Designing a nanobody against the carrier domain of VlmS

The target is a carrier domain from VlmS, a nonribosomal peptide synthetase of the fungus Lecanicillium sp.

Target sequence: SSMSTVEQELRQIWSKVLDVPLRSVTYSANFFSLGGDSITAMQVVSACRARGIIVTVRKVLDCQTIPQLALAAESQA

Starting nanobody: QVQLVESGGGLVQAGGTLKLSCAASGSISSLHRVAWYRQAPGKQRELVASIFINGVIFYADSVKGRFTISKDNAENTLYLRMNSLKPEDTAVYYCKATLFEGLVRYDYWGQGTQVTVSS

Here is the predicted structure of the unmutated complex.
């Protein structure tokens, strides 16, 4: 698998926060197209922190796919 | 508290059409997400379709093109129009609503309505 540990965690977080099947959270899926908004972005940040992943709300809203957000989170570390 | 009551289920032949309704107590327009789920015997409950407060609609792949989710804010009712029904659509269909009060999430479920599609 080419999917990183951070990407795997983010997929799980999005699935739970957005209440969509994990299989629907593909690496090309768009946060907003899955129903994401500023409220769910804050939920994602909180869930990420619980797993040791540090991202801002702005990064969640700006990095609209799993690979994009994972890259932003890994760059900050 | 949001109360949800489903109706419109029944027995239908394959290829048929049904329209499910879910009456919500209070304003459906303020709910962050409203959705239909279904559970077939021996299977896990699965998402069928949802509408988010921002207007985004999601459909499960298995029903896309055949089912239409909609809501009527004036009547506080969520609908699911099911066309081209197949025996594998047989399930109890549940209405779900999600409300955010600040950052606190509340999920509400209806009691379900049975849909049976005969071959």
């Amino acid at each position: 698998s080419s999917m990183s540990t951070v990407e795997q965690e983010l997929r799980q977080i999005w699935s739970k926060v957005l209440d969509v099947p994990l299989r629907s959270v593909t690496y090309s899926a768009n946060f907003f197209s899955l129903g994401g908004d500023s409220i769910t972005a804050m939920q994602v940040v909180s869930a990420c922190r619980a797993r040791g992943i540090i991202v801002t709300v702005r990064k969640v809203l700006d990095c609209q796919t799993i690979p994009q957000l994972a890259l932003a989170a890994e760059s900050q570390a | 508290q949001v109360q949800l009551v489903e109706s419109g289920g029944g027995l239908v032949q394959a290829g048929g059409t049904l329209k499910l309704s879910c009456a919500a107590s209070g304003s459906i327009s303020s709910l962050h997400r409203v959705a239909w789920y279904r559970q077939a015997p021996g299977k896990q409950r699965e998402l069928v379709a949802s509408i988010f407060i921002n207007g985004v609609i999601f459909y499960a792949d298995s029903v896309k093109g055949r089912f239409t989710i909609s809501k009527d804010n004036a009547e506080n009712t969520l609908y699911l129009r099911m066309n081209s029904l197949k025996p594998e659509d047989t399930a109890v269909y549940y209405c779900k609503a999600t409300l955010f009060e600040g950052l606190v999430r509340y999920d509400y479920w209806g009691q379900g309505t049975q849909v049976t599609v005969s071959s």

The target's site includes a helix ending at Lys16, Val17 and Leu18, a loop from Asp19 to Pro21, the stretch from Phe32 to Asp37, and a helical face bearing Ile39, Thr40, Met42 and Gln43. Numbering is sequential along each chain, with no antibody scheme applied. Every structure, and every gain or loss in binding, is computed rather than measured. Each variant is built from the running best and compared with it, and all edits are to the binder.

The first variant has lysine in place of Arg33, isoleucine in place of Thr98 and tyrosine in place of Phe100, and gives a predicted gain. In CDR1, Lys33 keeps arginine's salt bridge and backbone hydrogen bond to target Asp19. In CDR3, Ile98 reaches Asp19, where threonine had no stable contact, and Tyr100 still lies against target Ile39 and Gln43. The binder's His32 also picks up target Thr40. All three edits are carried forward, though none can be credited alone.

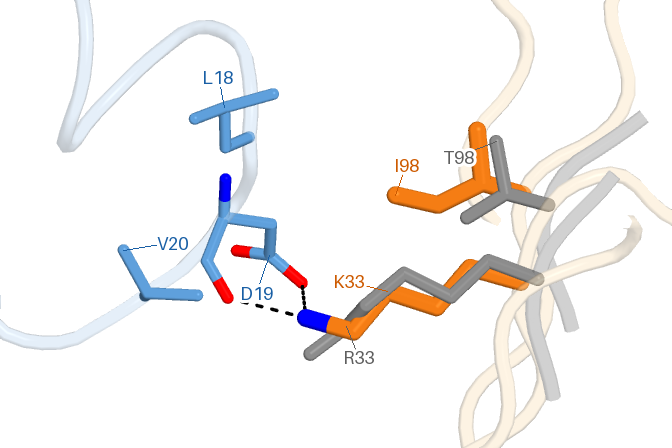
Lysine in place of Arg33 and isoleucine in place of Thr98 near target Leu18, Asp19 and Val20, with old side chains gray, new ones orange and target residues blue. Each close-up shows one of several predicted models, with close polar atoms joined by dashes; some don't hold up in repeat predictions, and the text doesn't count them.

Arginine in place of Lys33, tyrosine in place of Phe52 and phenylalanine in place of Tyr100 bring a predicted loss. Tyr52, in CDR2, adds a hydrogen bond to the target's Leu18 backbone, and the two reversions keep their contacts, but binder His32 loses Thr40. An extra hydrogen bond does not guarantee an improvement.

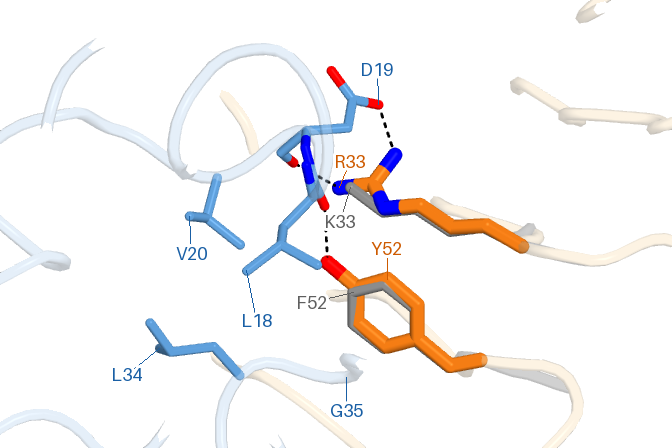
Tyrosine in place of Phe52 and arginine in place of Lys33, with target Leu18, Asp19, Leu34 and Gly35.

Glycine in place of Val56 also leads to a predicted loss. This CDR2 valine rests against target Gly35. Glycine has no side chain to offer, and losing that contact probably explains the result.

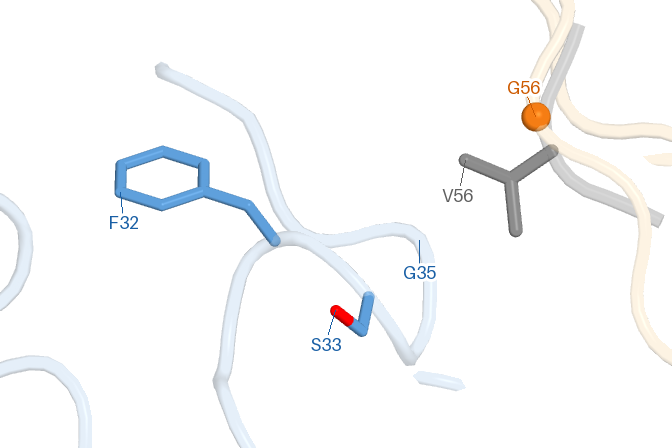
Glycine in place of Val56, with target Phe32, Ser33 and Gly35.

With proline in place of Leu103, in CDR3, the result is a predicted loss. Leucine touches target Met42 and hydrogen-bonds through its backbone to Gln43, whereas proline only grazes Gln43, perhaps because its ring constrains the loop. Binder Tyr100 gains a hydrogen bond to the target's Val17 backbone, but His32 loses one to target Asp37.

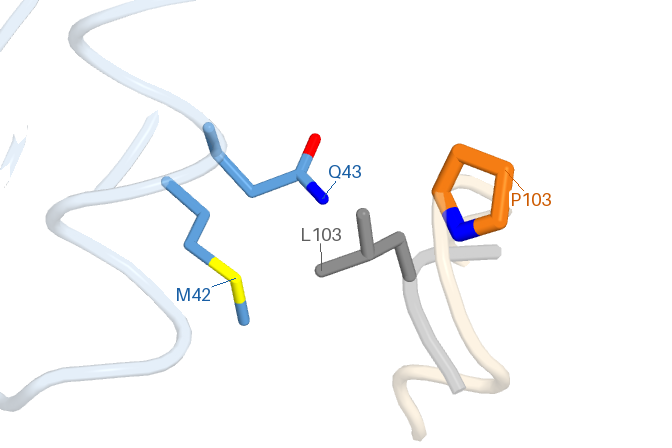
Proline in place of Leu103, with target Met42 and Gln43.

Tyrosine in place of Phe52, leucine in place of Lys96 and arginine in place of Tyr100 cause a large predicted loss. The binder can no longer be placed reliably. Leucine cannot form Lys96's salt bridge to target Asp19, and arginine lacks the ring that met Ile39, so either edit could contribute.

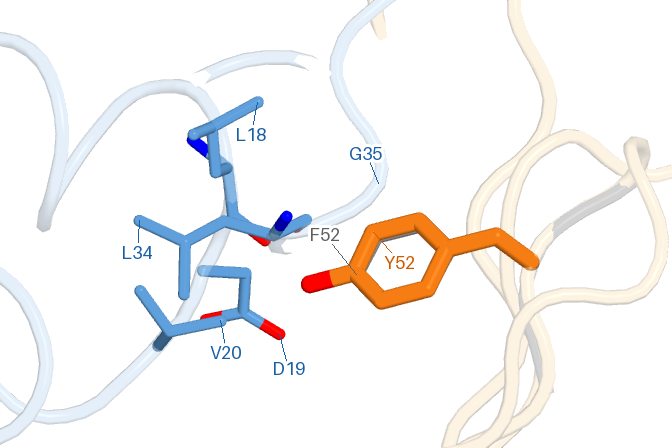
Tyrosine in place of Phe52, laid onto the earlier design's pose, with target Leu18, Leu34 and Gly35.

Leucine in place of Phe58 and phenylalanine in place of Gly102 yield a predicted gain. In CDR2, Phe58 touched target Pro21 and Ser24, while Leu58 finds a nonpolar partner in target Leu34. Nearby Asn54 gains a hydrogen bond to the target's Gly36 backbone. Position 102, in CDR3, has no lasting contact before or after, so any effect there is probably indirect. Both edits join the running best.

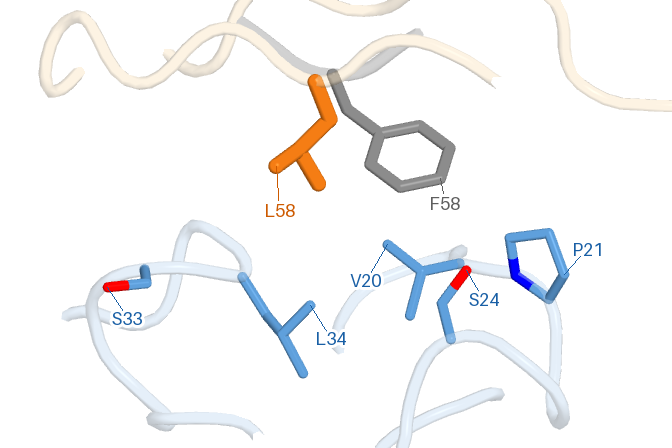
Leucine in place of Phe58, with target Pro21, Ser24 and Leu34.

Aspartate in place of Phe52, phenylalanine in place of Leu103 and glutamine in place of Arg105 produce a large predicted loss. The model finds no dependable binding arrangement. Arg105, in CDR3, had bonded to the backbone of target Lys16 and Val17 and paired with Asp19. Neutral glutamine cannot form that salt bridge, although the other edits may matter too.

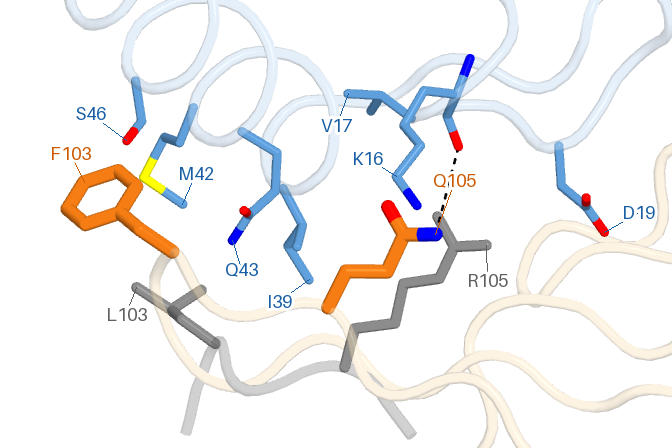
Glutamine in place of Arg105 and phenylalanine in place of Leu103, with target Lys16, Val17, Asp19, Met42 and Gln43.

For arginine in place of His32, serine in place of Ile98 and tyrosine in place of Leu103, the predicted loss is again large. The original residues met the target at Asp37 and Thr40, at Asp19, and at Met42 and Gln43, respectively. The new complex is too uncertain to show which edit is responsible.

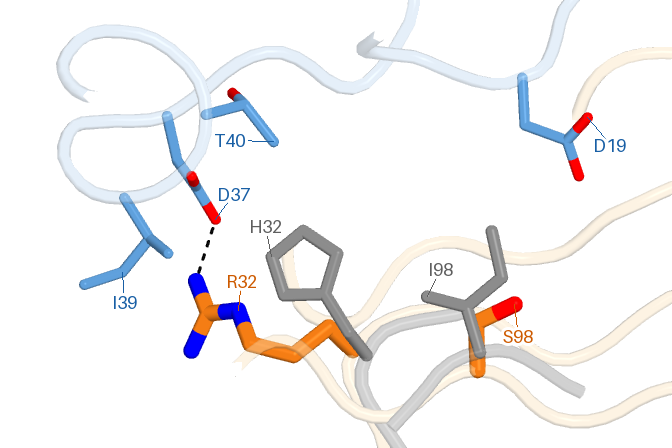
Arginine in place of His32 and serine in place of Ile98, with target Asp19, Asp37 and Thr40.

Phenylalanine in place of Val56 and phenylalanine in place of Tyr100 give a large predicted loss. Phe56 meets target Phe32 and Ser33 instead of Gly35, and binder Leu58 shifts from target Leu34 to Val20. Phe100 keeps tyrosine's partners and adds target Thr40. The bulky ring at 56 may displace CDR2, but the two edits are not separated.

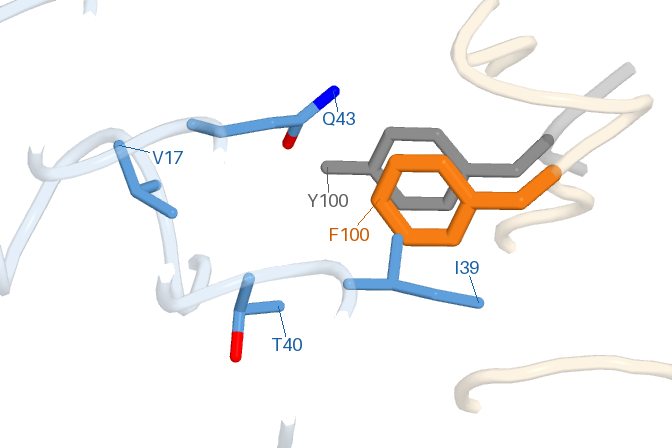
Phenylalanine in place of Tyr100, with target Ile39, Thr40 and Gln43.

Asparagine in place of Phe52 brings a predicted gain. The ring lay against target Leu34 and Gly35, while the smaller amide hydrogen-bonds to the Gly35 backbone. Binder Asn54 now bonds to target Asp37, and Lys33 to the target's Leu18 backbone. These bonds seem to outweigh the loss of Lys33's salt bridge and packing with Asp19, and of His32's contact with Thr40. The edit is kept.

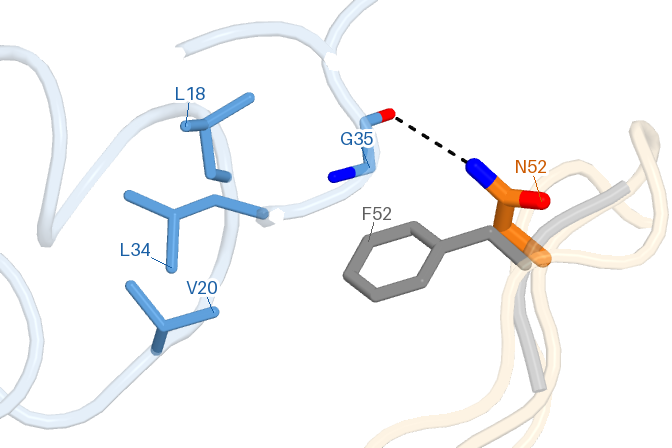
Asparagine in place of Phe52, with target Leu18, Leu34 and Gly35.

Tyrosine in place of His32, valine in place of Ile98 and lysine in place of Arg105 result in a large predicted loss. Tyr32 bonds to the target's Gly35 backbone instead of Asp37, and Val98 still touches Asp19. Lys105 keeps the salt bridge but bonds only to the Lys16 backbone, where arginine's broader tip also reached Val17. Binder Leu58 loses target Leu34 as well. Several small mismatches may add up.

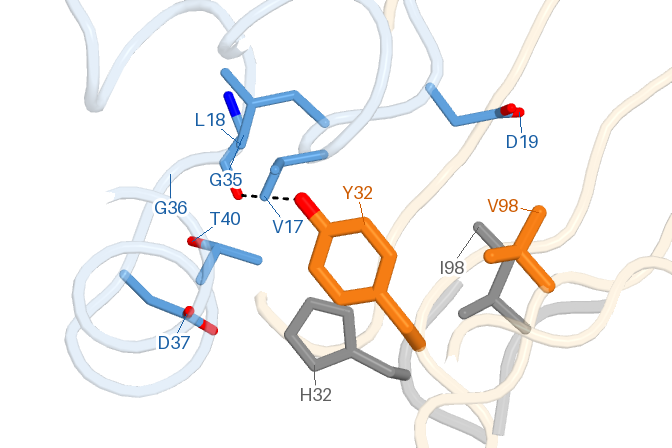
Tyrosine in place of His32 and valine in place of Ile98, with target Asp19, Gly35, Asp37 and Thr40.

A large predicted loss follows from tryptophan in place of Tyr100 and phenylalanine in place of Leu103. Both still touch target Gln43, but Trp100 gives up Ile39 and Phe103 trades Met42 for Ser46. Binder Arg105 also loses its bond to target Val17. Together, the larger side chains appear to fit this helical face poorly.

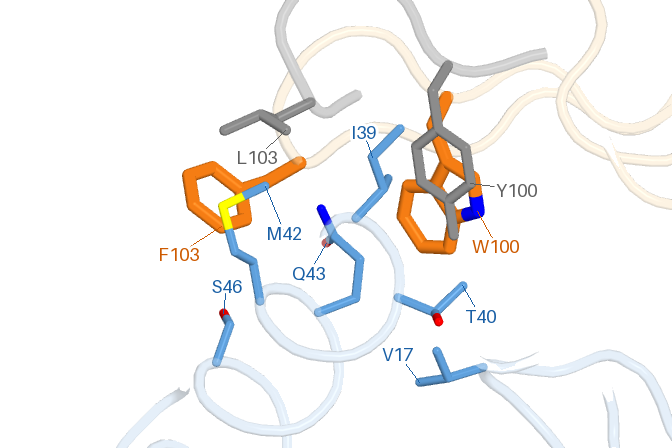
Tryptophan in place of Tyr100 and phenylalanine in place of Leu103, with target Ile39, Met42, Gln43 and Ser46.

Aspartate in place of Arg105 gives a large predicted loss on its own. No reliable complex emerges. Aspartate cannot donate arginine's hydrogen bonds to the backbone of target Lys16 and Val17, and its negative charge probably repels Asp19.

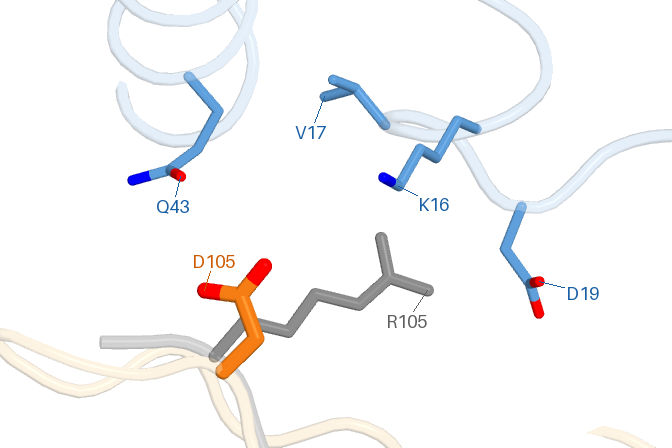
Aspartate in place of Arg105, laid onto the earlier design's pose, with target Lys16, Val17 and Asp19.

With valine in place of Leu58 and glycine in place of Tyr100, the predicted loss is large. The binder's position becomes uncertain. One edit shortens the side chain that reached target Leu34 and the other removes the ring against Ile39 and Gln43, plausibly weakening two patches at once.

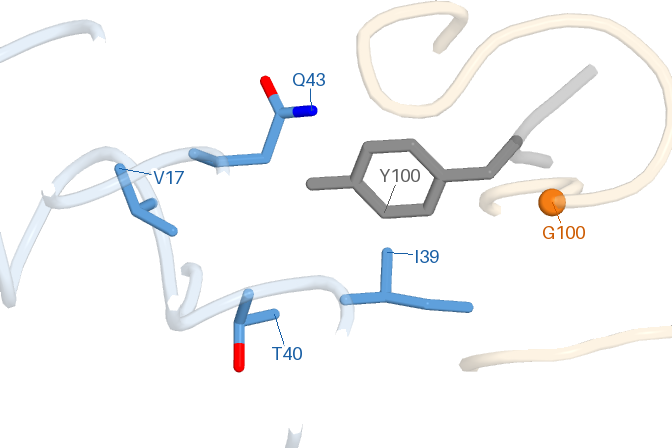
Glycine in place of Tyr100, laid onto the earlier design's pose, with target Ile39, Thr40 and Gln43.

Leucine in place of Tyr100 and isoleucine in place of Arg105 likewise cause a large predicted loss. Again the model cannot settle on a complex. Leucine might partly replace the ring against target Ile39, but isoleucine supplies neither arginine's charge nor its side-chain hydrogen bonds.

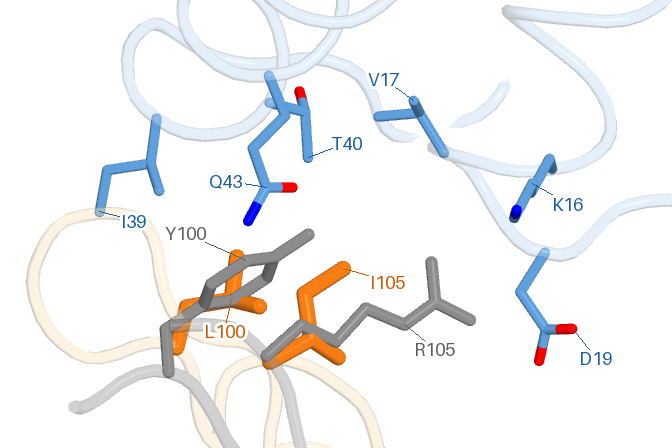
Leucine in place of Tyr100 and isoleucine in place of Arg105, with target Val17, Asp19, Ile39 and Gln43.

Threonine in place of Ile98 produces a large predicted loss. This reversion leaves only a glancing contact with target Asp19, though binder Arg105 now presses against that residue. Isoleucine's nonpolar bulk may shield the neighboring salt bridges from water. The result suggests that Ile98 contributed to the first variant's predicted gain.

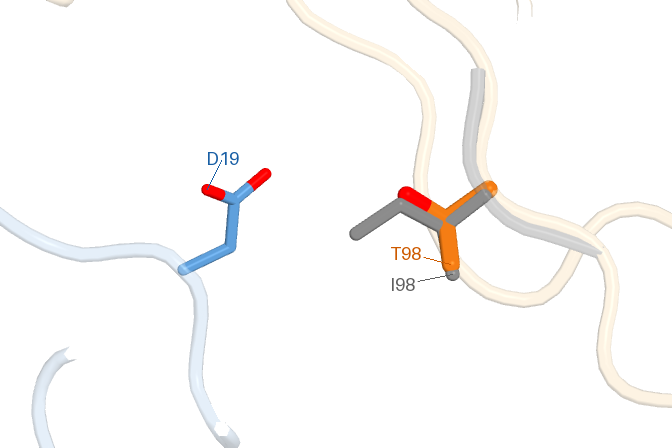
Threonine in place of Ile98, with target Asp19.

Tyrosine in place of Asn54, in CDR2, gives a predicted loss. Tyrosine retains a hydrogen bond to target Asp37 and adds packing against it, so the contacts do not explain the outcome.

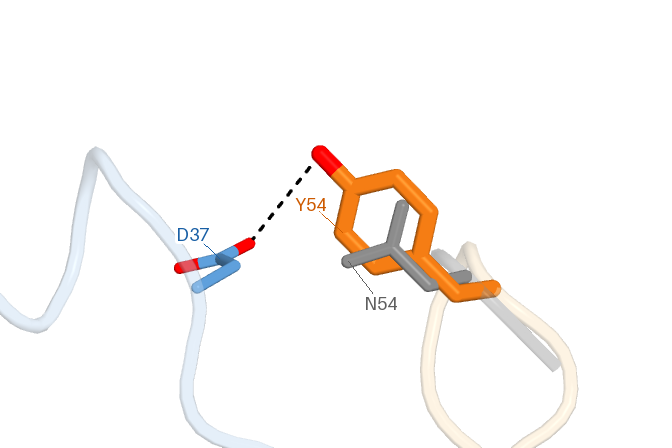
Tyrosine in place of Asn54, with target Asp37.

The best design overall is therefore the variant that introduced Asn52, which also carries Lys33, Leu58, Ile98, Tyr100 and Phe102. Its interface is modelled with confidence, and it shows a large predicted gain over the start.

Final nanobody: QVQLVESGGGLVQAGGTLKLSCAASGSISSLHKVAWYRQAPGKQRELVASININGVILYADSVKGRFTISKDNAENTLYLRMNSLKPEDTAVYYCKAILYEFLVRYDYWGQGTQVTVSS

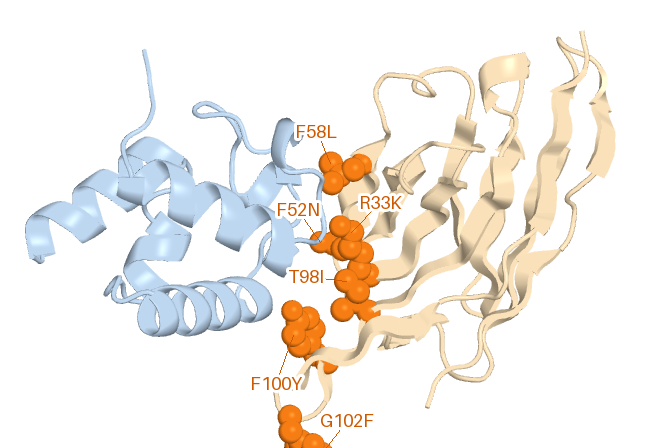
The final complex, with the target pale blue, the binder pale orange and side chains that differ from the start as orange spheres.

The predictions favor a binder that surrounds target Asp19 with positive charge from Lys96 and Arg105, a hydrogen bond from framework Tyr37 and nonpolar bulk from Ile98. Arg105 and Lys33 also bond to the target's backbone from Lys16 to Asp19. Around target Gly35 and Asp37, the favored partners are compact and polar: His32, Asn52 and Asn54. Aliphatic side chains complete that flank, with binder Val56, Leu58 and framework Leu47 meeting target Gly35, Leu34 and Pro21, respectively. On the helical face, binder Tyr100 and Leu103 suit target Ile39, Met42 and Gln43.

Single edits argue against aspartate at binder position 105, threonine at 98, glycine at 56, proline at 103 and tyrosine at 54. Less directly, the combined edits warn against removing the positive charge at 96 or 105, losing the ring at 100, and enlarging the side chains at 32, 56, 100 or 103.